# Side-chain swaps in a minibinder against a Streptomyces DUF4253 protein

The target was a DUF4253 domain-containing protein from Streptomyces.

Target sequence: MLKRVLPQFAPALVAGRADPLFGLEEAGYSFARGRWQQWPDDHAACVREFLHAWWEHSLTDPNAVVPAHQVFVLCAEASGTVGPWLADWEKRTGDLSDLRLAETAAAWEYELLGDNVPWHIGWYEHDEEKMRAELVAWLLGHAAVRLHESGAGVDLQHRIRLLGLTGEDRWTDPHWPGHCY

Starting binder: MDDIRLLYHVERDLDKIIDGDLDVEEYKEYMHLIQYYFIKLNDDIDDPFFRRKLREFNRKLKEYTATDKEEHVYELIDIIIEMIEVLIEILA

All structures and binding effects described here were inferred by computation, and none was measured.

## The first helix and the target's Glu111 and Asn116

In round 1, swapping binder arginine 12 to valine had no appreciable effect on predicted binding. Arg12 had formed a hydrogen bond with target Asn116, whereas valine made no lasting contact, suggesting that this bond contributed little.

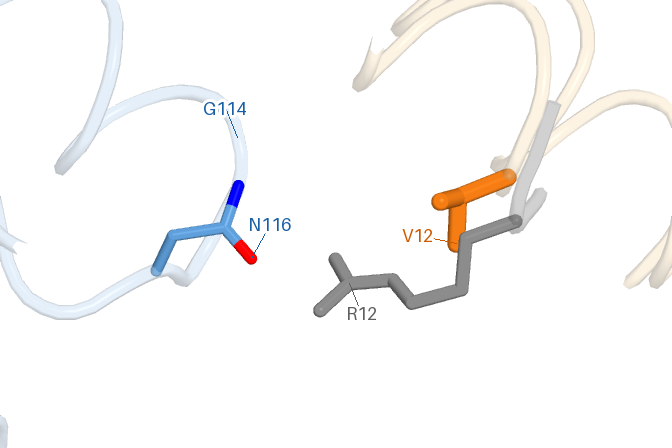
Arginine 12 to valine near target Gly114 and Asn116, with the old side chain gray, the new one orange and target residues blue. Throughout, dashed lines are the polar contacts of just the one model drawn; a bond that most other predictions lack is treated as absent in the text.

Round 2 changed histidine 9 to asparagine, and the modelled interaction was essentially undisturbed. His9 had packed against and hydrogen-bonded to target Glu111 and Asn116. The smaller amide kept only the bond to Glu111, and binder Arg5 and Tyr37 also lost contacts, apparently at little cost.

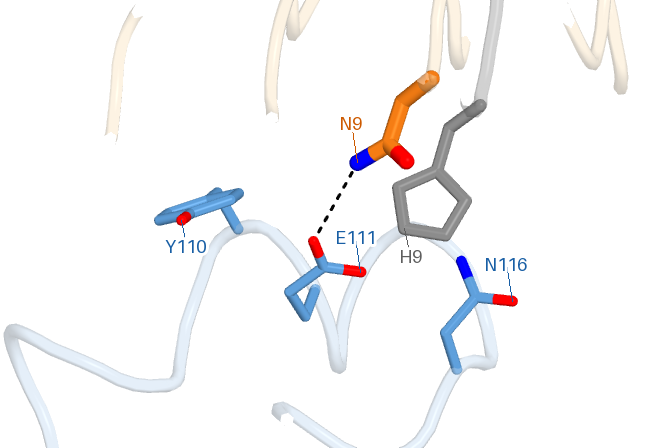
Histidine 9 to asparagine, with target Tyr110, Glu111 and Asn116.

With arginine 12 to glutamine in round 3, the predicted grip neither tightened nor loosened. Although glutamine can form hydrogen bonds, it did not take over the one to target Asn116. The starting binder remained the parent sequence, the best design so far.

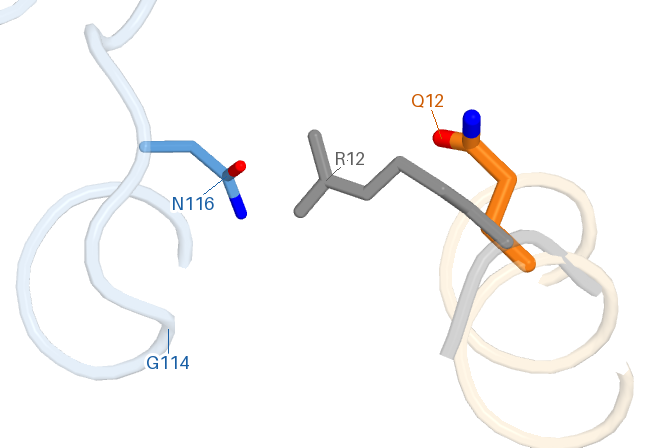
Arginine 12 to glutamine, with target Gly114 and Asn116.

Round 4 swapped arginine 5 to threonine, and computed binding strength seemed lower than for the parent sequence. Arg5 had formed a salt bridge with target Glu111, hydrogen-bonded to the backbone of Val117 and Trp119, and packed against Trp119 and His120. Threonine kept none of this, probably because it lacked both the reach and the positive charge. The swap was discarded.

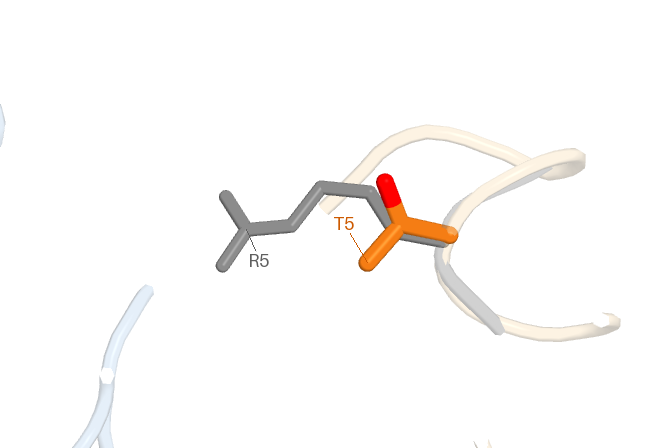
Arginine 5 to threonine, with the old binder overlaid on the new pose and no target residue near enough to be drawn.

## The second helix, from the target's Tyr110 to Trp176

Round 5 combined leucine 33 to glycine, glutamine 35 to methionine and tyrosine 36 to tryptophan, which produced predicted binding about equivalent to that of the parent sequence. Position 33 lost its contact with target Gly114, and position 35 traded a hydrogen bond to Trp176 for packing on Tyr110. Binder Trp36 lay against target Glu109, Tyr110, Leu113, Trp176, Pro177 and Gly178. The binder also docked differently, and the individual effects could not be separated.

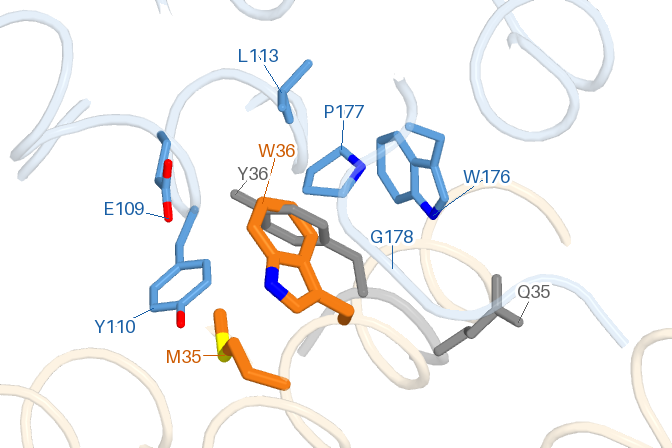
Tyrosine 36 to tryptophan and glutamine 35 to methionine, with target Glu109, Tyr110, Leu113, Trp176, Pro177 and Gly178.

When glutamate 29 to glutamine was put into the binder in round 6, predicted affinity held. Glu29 had sat near the similarly charged target Asp115, while the neutral amide only grazed Asp115, Gly167, Arg170 and Trp171. Removing the apparent repulsion brought no clear benefit, and the parent sequence was retained.

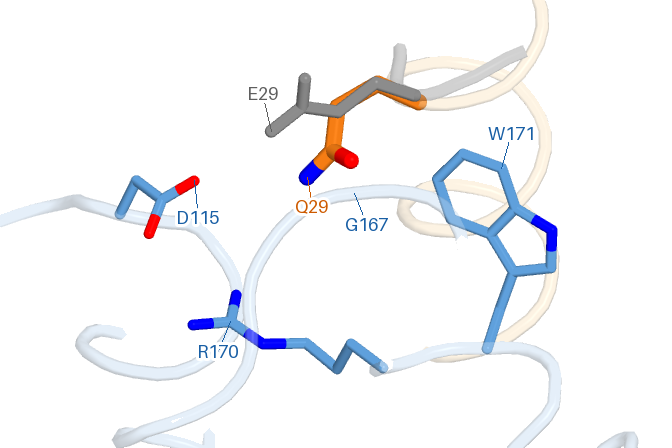
Glutamate 29 to glutamine, with target Asp115, Gly167, Arg170 and Trp171.

Introduced in round 7, tyrosine 36 to leucine improved predicted binding. Leucine gave up the tyrosine's hydrogen bond to target Glu109 but still packed against Tyr110, Leu113, Trp176 and Pro177. A compact, nonpolar side chain may have fitted this hydrophobic patch more comfortably. The variant became the parent sequence.

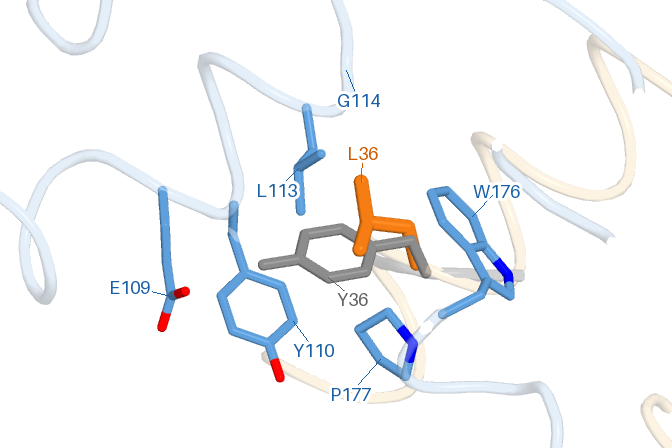
Tyrosine 36 to leucine, with target Glu109, Tyr110, Leu113, Gly114, Trp176 and Pro177.

Round 8 shortened lysine 28 to alanine and left the computed interaction much as it was. Lys28 had rested on target Trp171, which alanine scarcely reached, so that packing appeared dispensable. The swap was not kept.

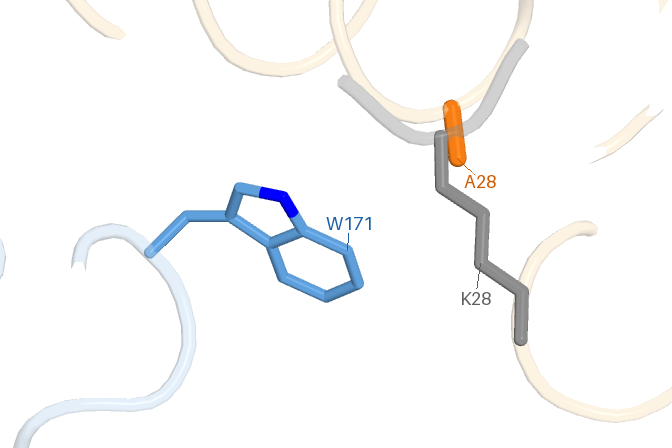
Lysine 28 to alanine, with target Trp171.

With leucine 33 to lysine in round 9, the modelled grip tightened. Leucine had touched only target Gly114. Lysine preserved that contact, packed against Asp115 and formed a salt bridge with it, a charge pairing that probably explained the gain. The parent sequence now carried Lys33 and Leu36.

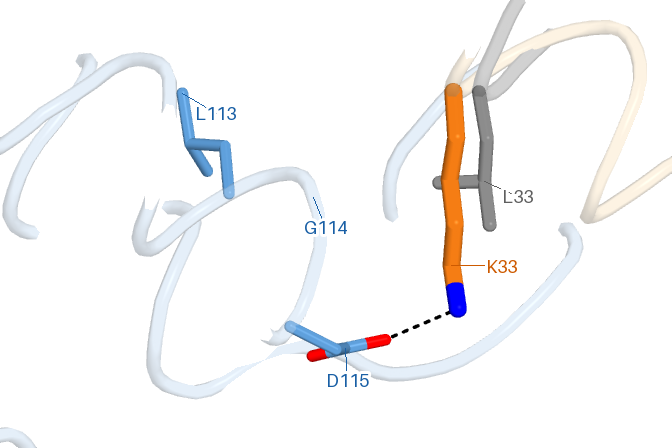
Leucine 33 to lysine, with target Leu113, Gly114 and Asp115.

Round 10 swapped tyrosine 37 to histidine, and predicted binding strength seemed level with the parent sequence. Both rings hydrogen-bonded to target Asn116, which may explain why the exchange mattered so little. Tyr37 stayed.

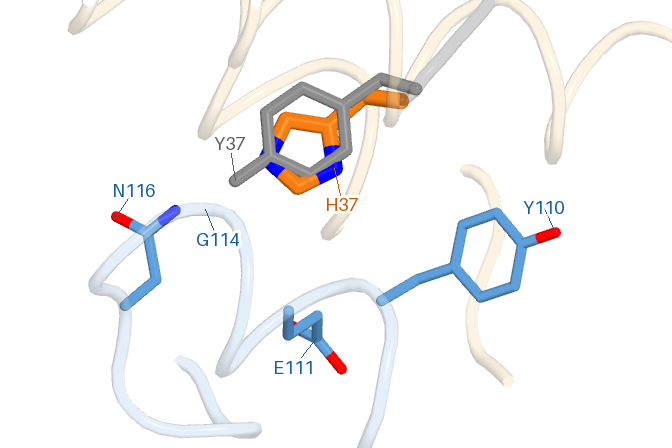
Tyrosine 37 to histidine, with target Tyr110, Glu111, Gly114 and Asn116.

In round 11, histidine 32 to isoleucine produced looser predicted binding than the parent sequence and was rejected. Isoleucine maintained packing on target Trp171 and added Trp176, and binder Arg12 gained a salt bridge to Glu128. However, binder Lys28 and Thr65 lost contact with Trp171, and Gln35 lost its hydrogen bond to Trp176. The branched side chain may have disturbed an arrangement that the flat histidine ring supported.

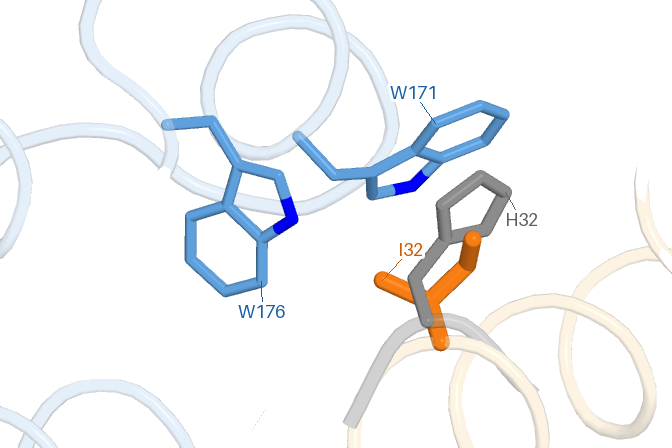
Histidine 32 to isoleucine, with target Trp171 and Trp176.

## The flanking helices and the central contacts

When arginine 12 to glutamine was put into the current parent sequence in round 12, predicted affinity held. As in round 3, the hydrogen bond to target Asn116 disappeared without evident penalty. Arg12 was retained.

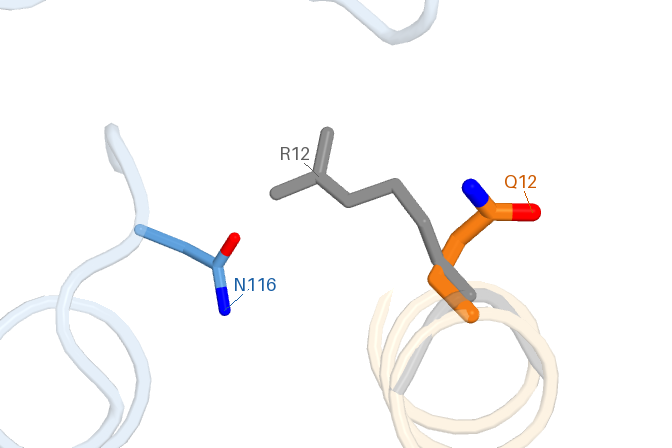
Arginine 12 to glutamine, with target Asn116.

Introduced into the third helix in round 13, asparagine 58 to valine had little effect on computed binding. Both side chains packed against target Tyr181. Binder Asn42 gained a hydrogen bond to that residue while Lys62 lost one to its backbone, changes that may have offset each other. The swap was not adopted.

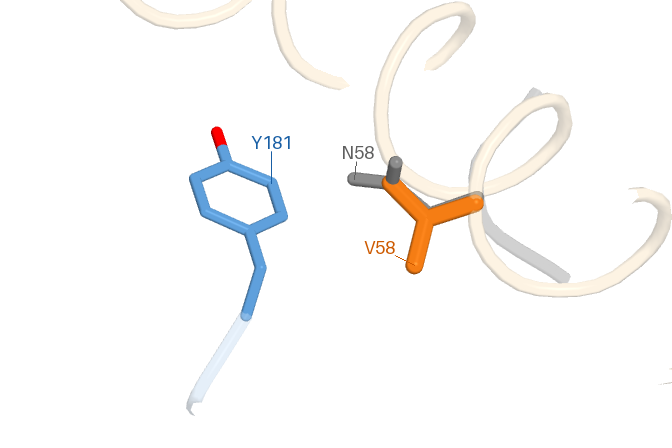
Asparagine 58 to valine, with target Tyr181.

Round 14 combined methionine 1 to serine, leucine 6 to tyrosine and glutamate 29 to aspartate, and the predicted interaction was reinforced. Position 1 had no stable target contact before or after. In the parent sequence, Leu6 had packed on target Glu111, and the larger tyrosine covered Tyr110 as well. Position 29 exchanged packing on target Gly167 for a hydrogen bond to Trp171, whose ring NH is a suitable partner for a carboxylate. No single swap could be credited, and all three entered the parent sequence.

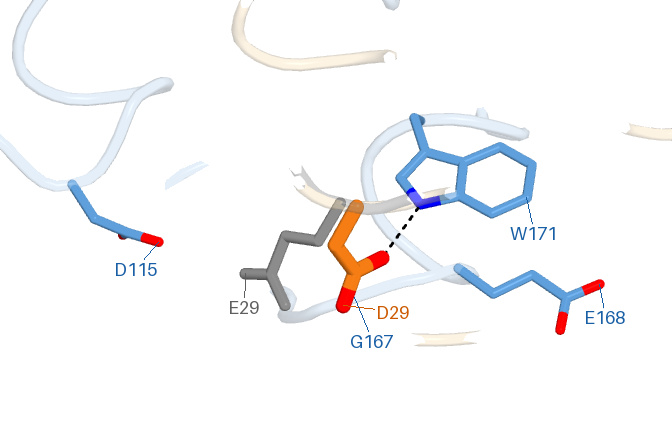
Glutamate 29 to aspartate, with target Asp115, Gly167, Glu168 and Trp171.

Round 15 returned lysine 33 to leucine, and the modelled grip loosened. Leucine still touched target Gly114 but lost the packing and salt bridge with Asp115, and some contacts made by binder Tyr6, Arg12 and Tyr37 also lapsed. This mirrored round 9 and supported the inference that the charge pair mattered. Lys33 stayed.

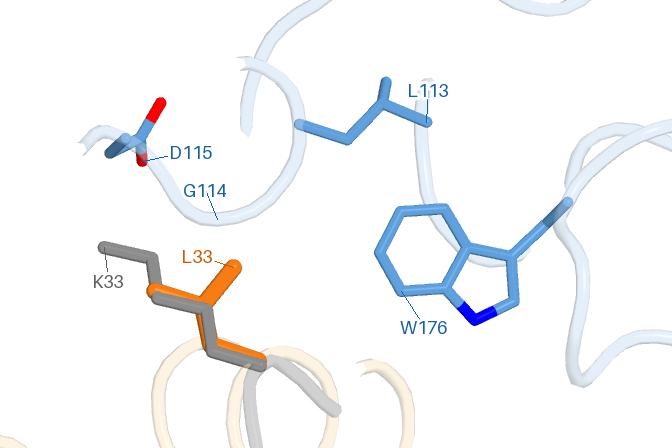
Lysine 33 to leucine, with target Leu113, Gly114, Asp115 and Trp176.

Round 16 swapped histidine 32 to methionine, leucine 36 to tryptophan and lysine 62 to tryptophan, and computed binding strength seemed far lower than for the parent sequence. Met32 still packed on target Trp171. Binder Trp36 kept the leucine's partners, reached Arg159 and hydrogen-bonded to the Tyr110 backbone. Position 62 lost its bond to the target's Tyr181 backbone and lay against Trp171 and His179 instead. Crowding was possible, but the contacts did not explain so large a drop or single out one swap. None was kept.

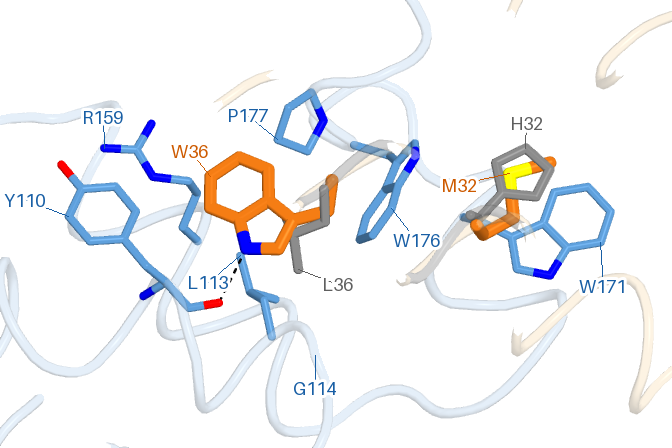
Leucine 36 to tryptophan and histidine 32 to methionine, with target Tyr110, Leu113, Gly114, Arg159, Trp171, Trp176 and Pro177.

In round 17, leucine 36 to lysine produced looser predicted binding than the parent sequence and was discarded. Lysine packed against the same target residues and added hydrogen bonding to the Tyr110 backbone, but it placed a charge in a largely nonpolar patch, probably at the cost of shedding water. Binder Tyr37 also lost its bond to the target's Gly114 backbone.

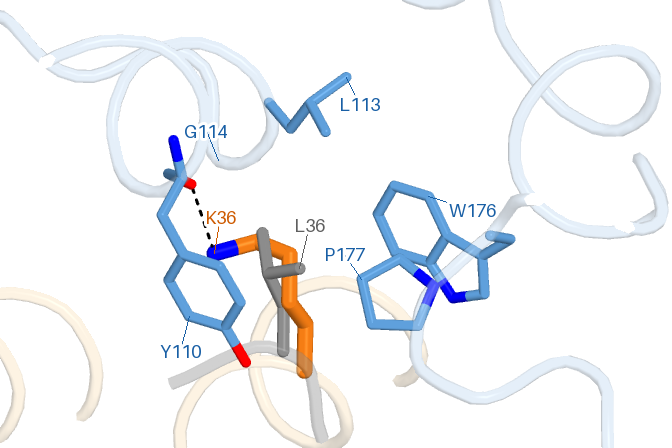
Leucine 36 to lysine, with target Tyr110, Leu113, Gly114, Trp176 and Pro177.

## The complete interface

The best design was the one from round 14, which differed from the start by Ser1, Tyr6, Asp29, Lys33 and Leu36. It was predicted to bind far better than the starting binder, and its interface was modelled with confidence.

Final binder: SDDIRYLYHVERDLDKIIDGDLDVEEYKDYMHKIQLYFIKLNDDIDDPFFRRKLREFNRKLKEYTATDKEEHVYELIDIIIEMIEVLIEILA

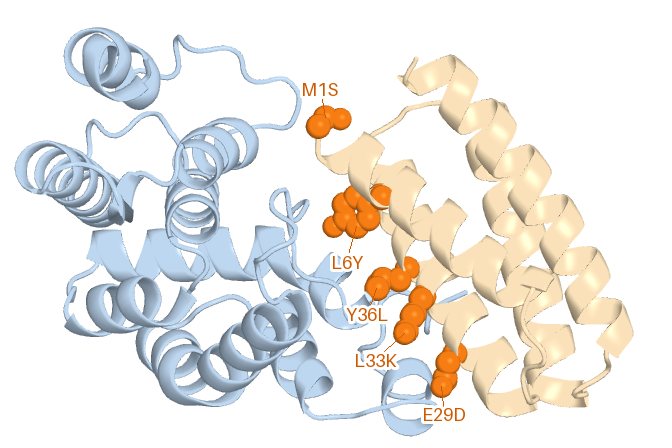
The final complex, with the target pale blue, the binder pale orange and the side chains that differ from the start as orange spheres.

The predictions favored a compact hydrophobic side chain at binder position 36, set against target Tyr110, Leu113, Trp176 and Pro177. Leucine outperformed both tyrosine and lysine there, and neither combination containing tryptophan gave a gain. They also favored long, positively charged side chains facing two target acids, with Arg5 paired to Glu111 and Lys33 to Asp115. Beside target Trp171, histidine was preferred to isoleucine at position 32. Tyr6 and Asp29 were supported only as part of a group with Ser1.

Binder positions 9, 12, 28, 37 and 58 tolerated the replacements tried and appeared to offer more freedom. The predictions argued against a short, uncharged residue at position 5, a return to leucine at 33, a positive charge at 36, and the combination of Met32, Trp36 and Trp62. Extra contacts alone did not ensure better predicted binding, and the clearest gains came from matching each side chain's charge and polarity to the target surface it faced.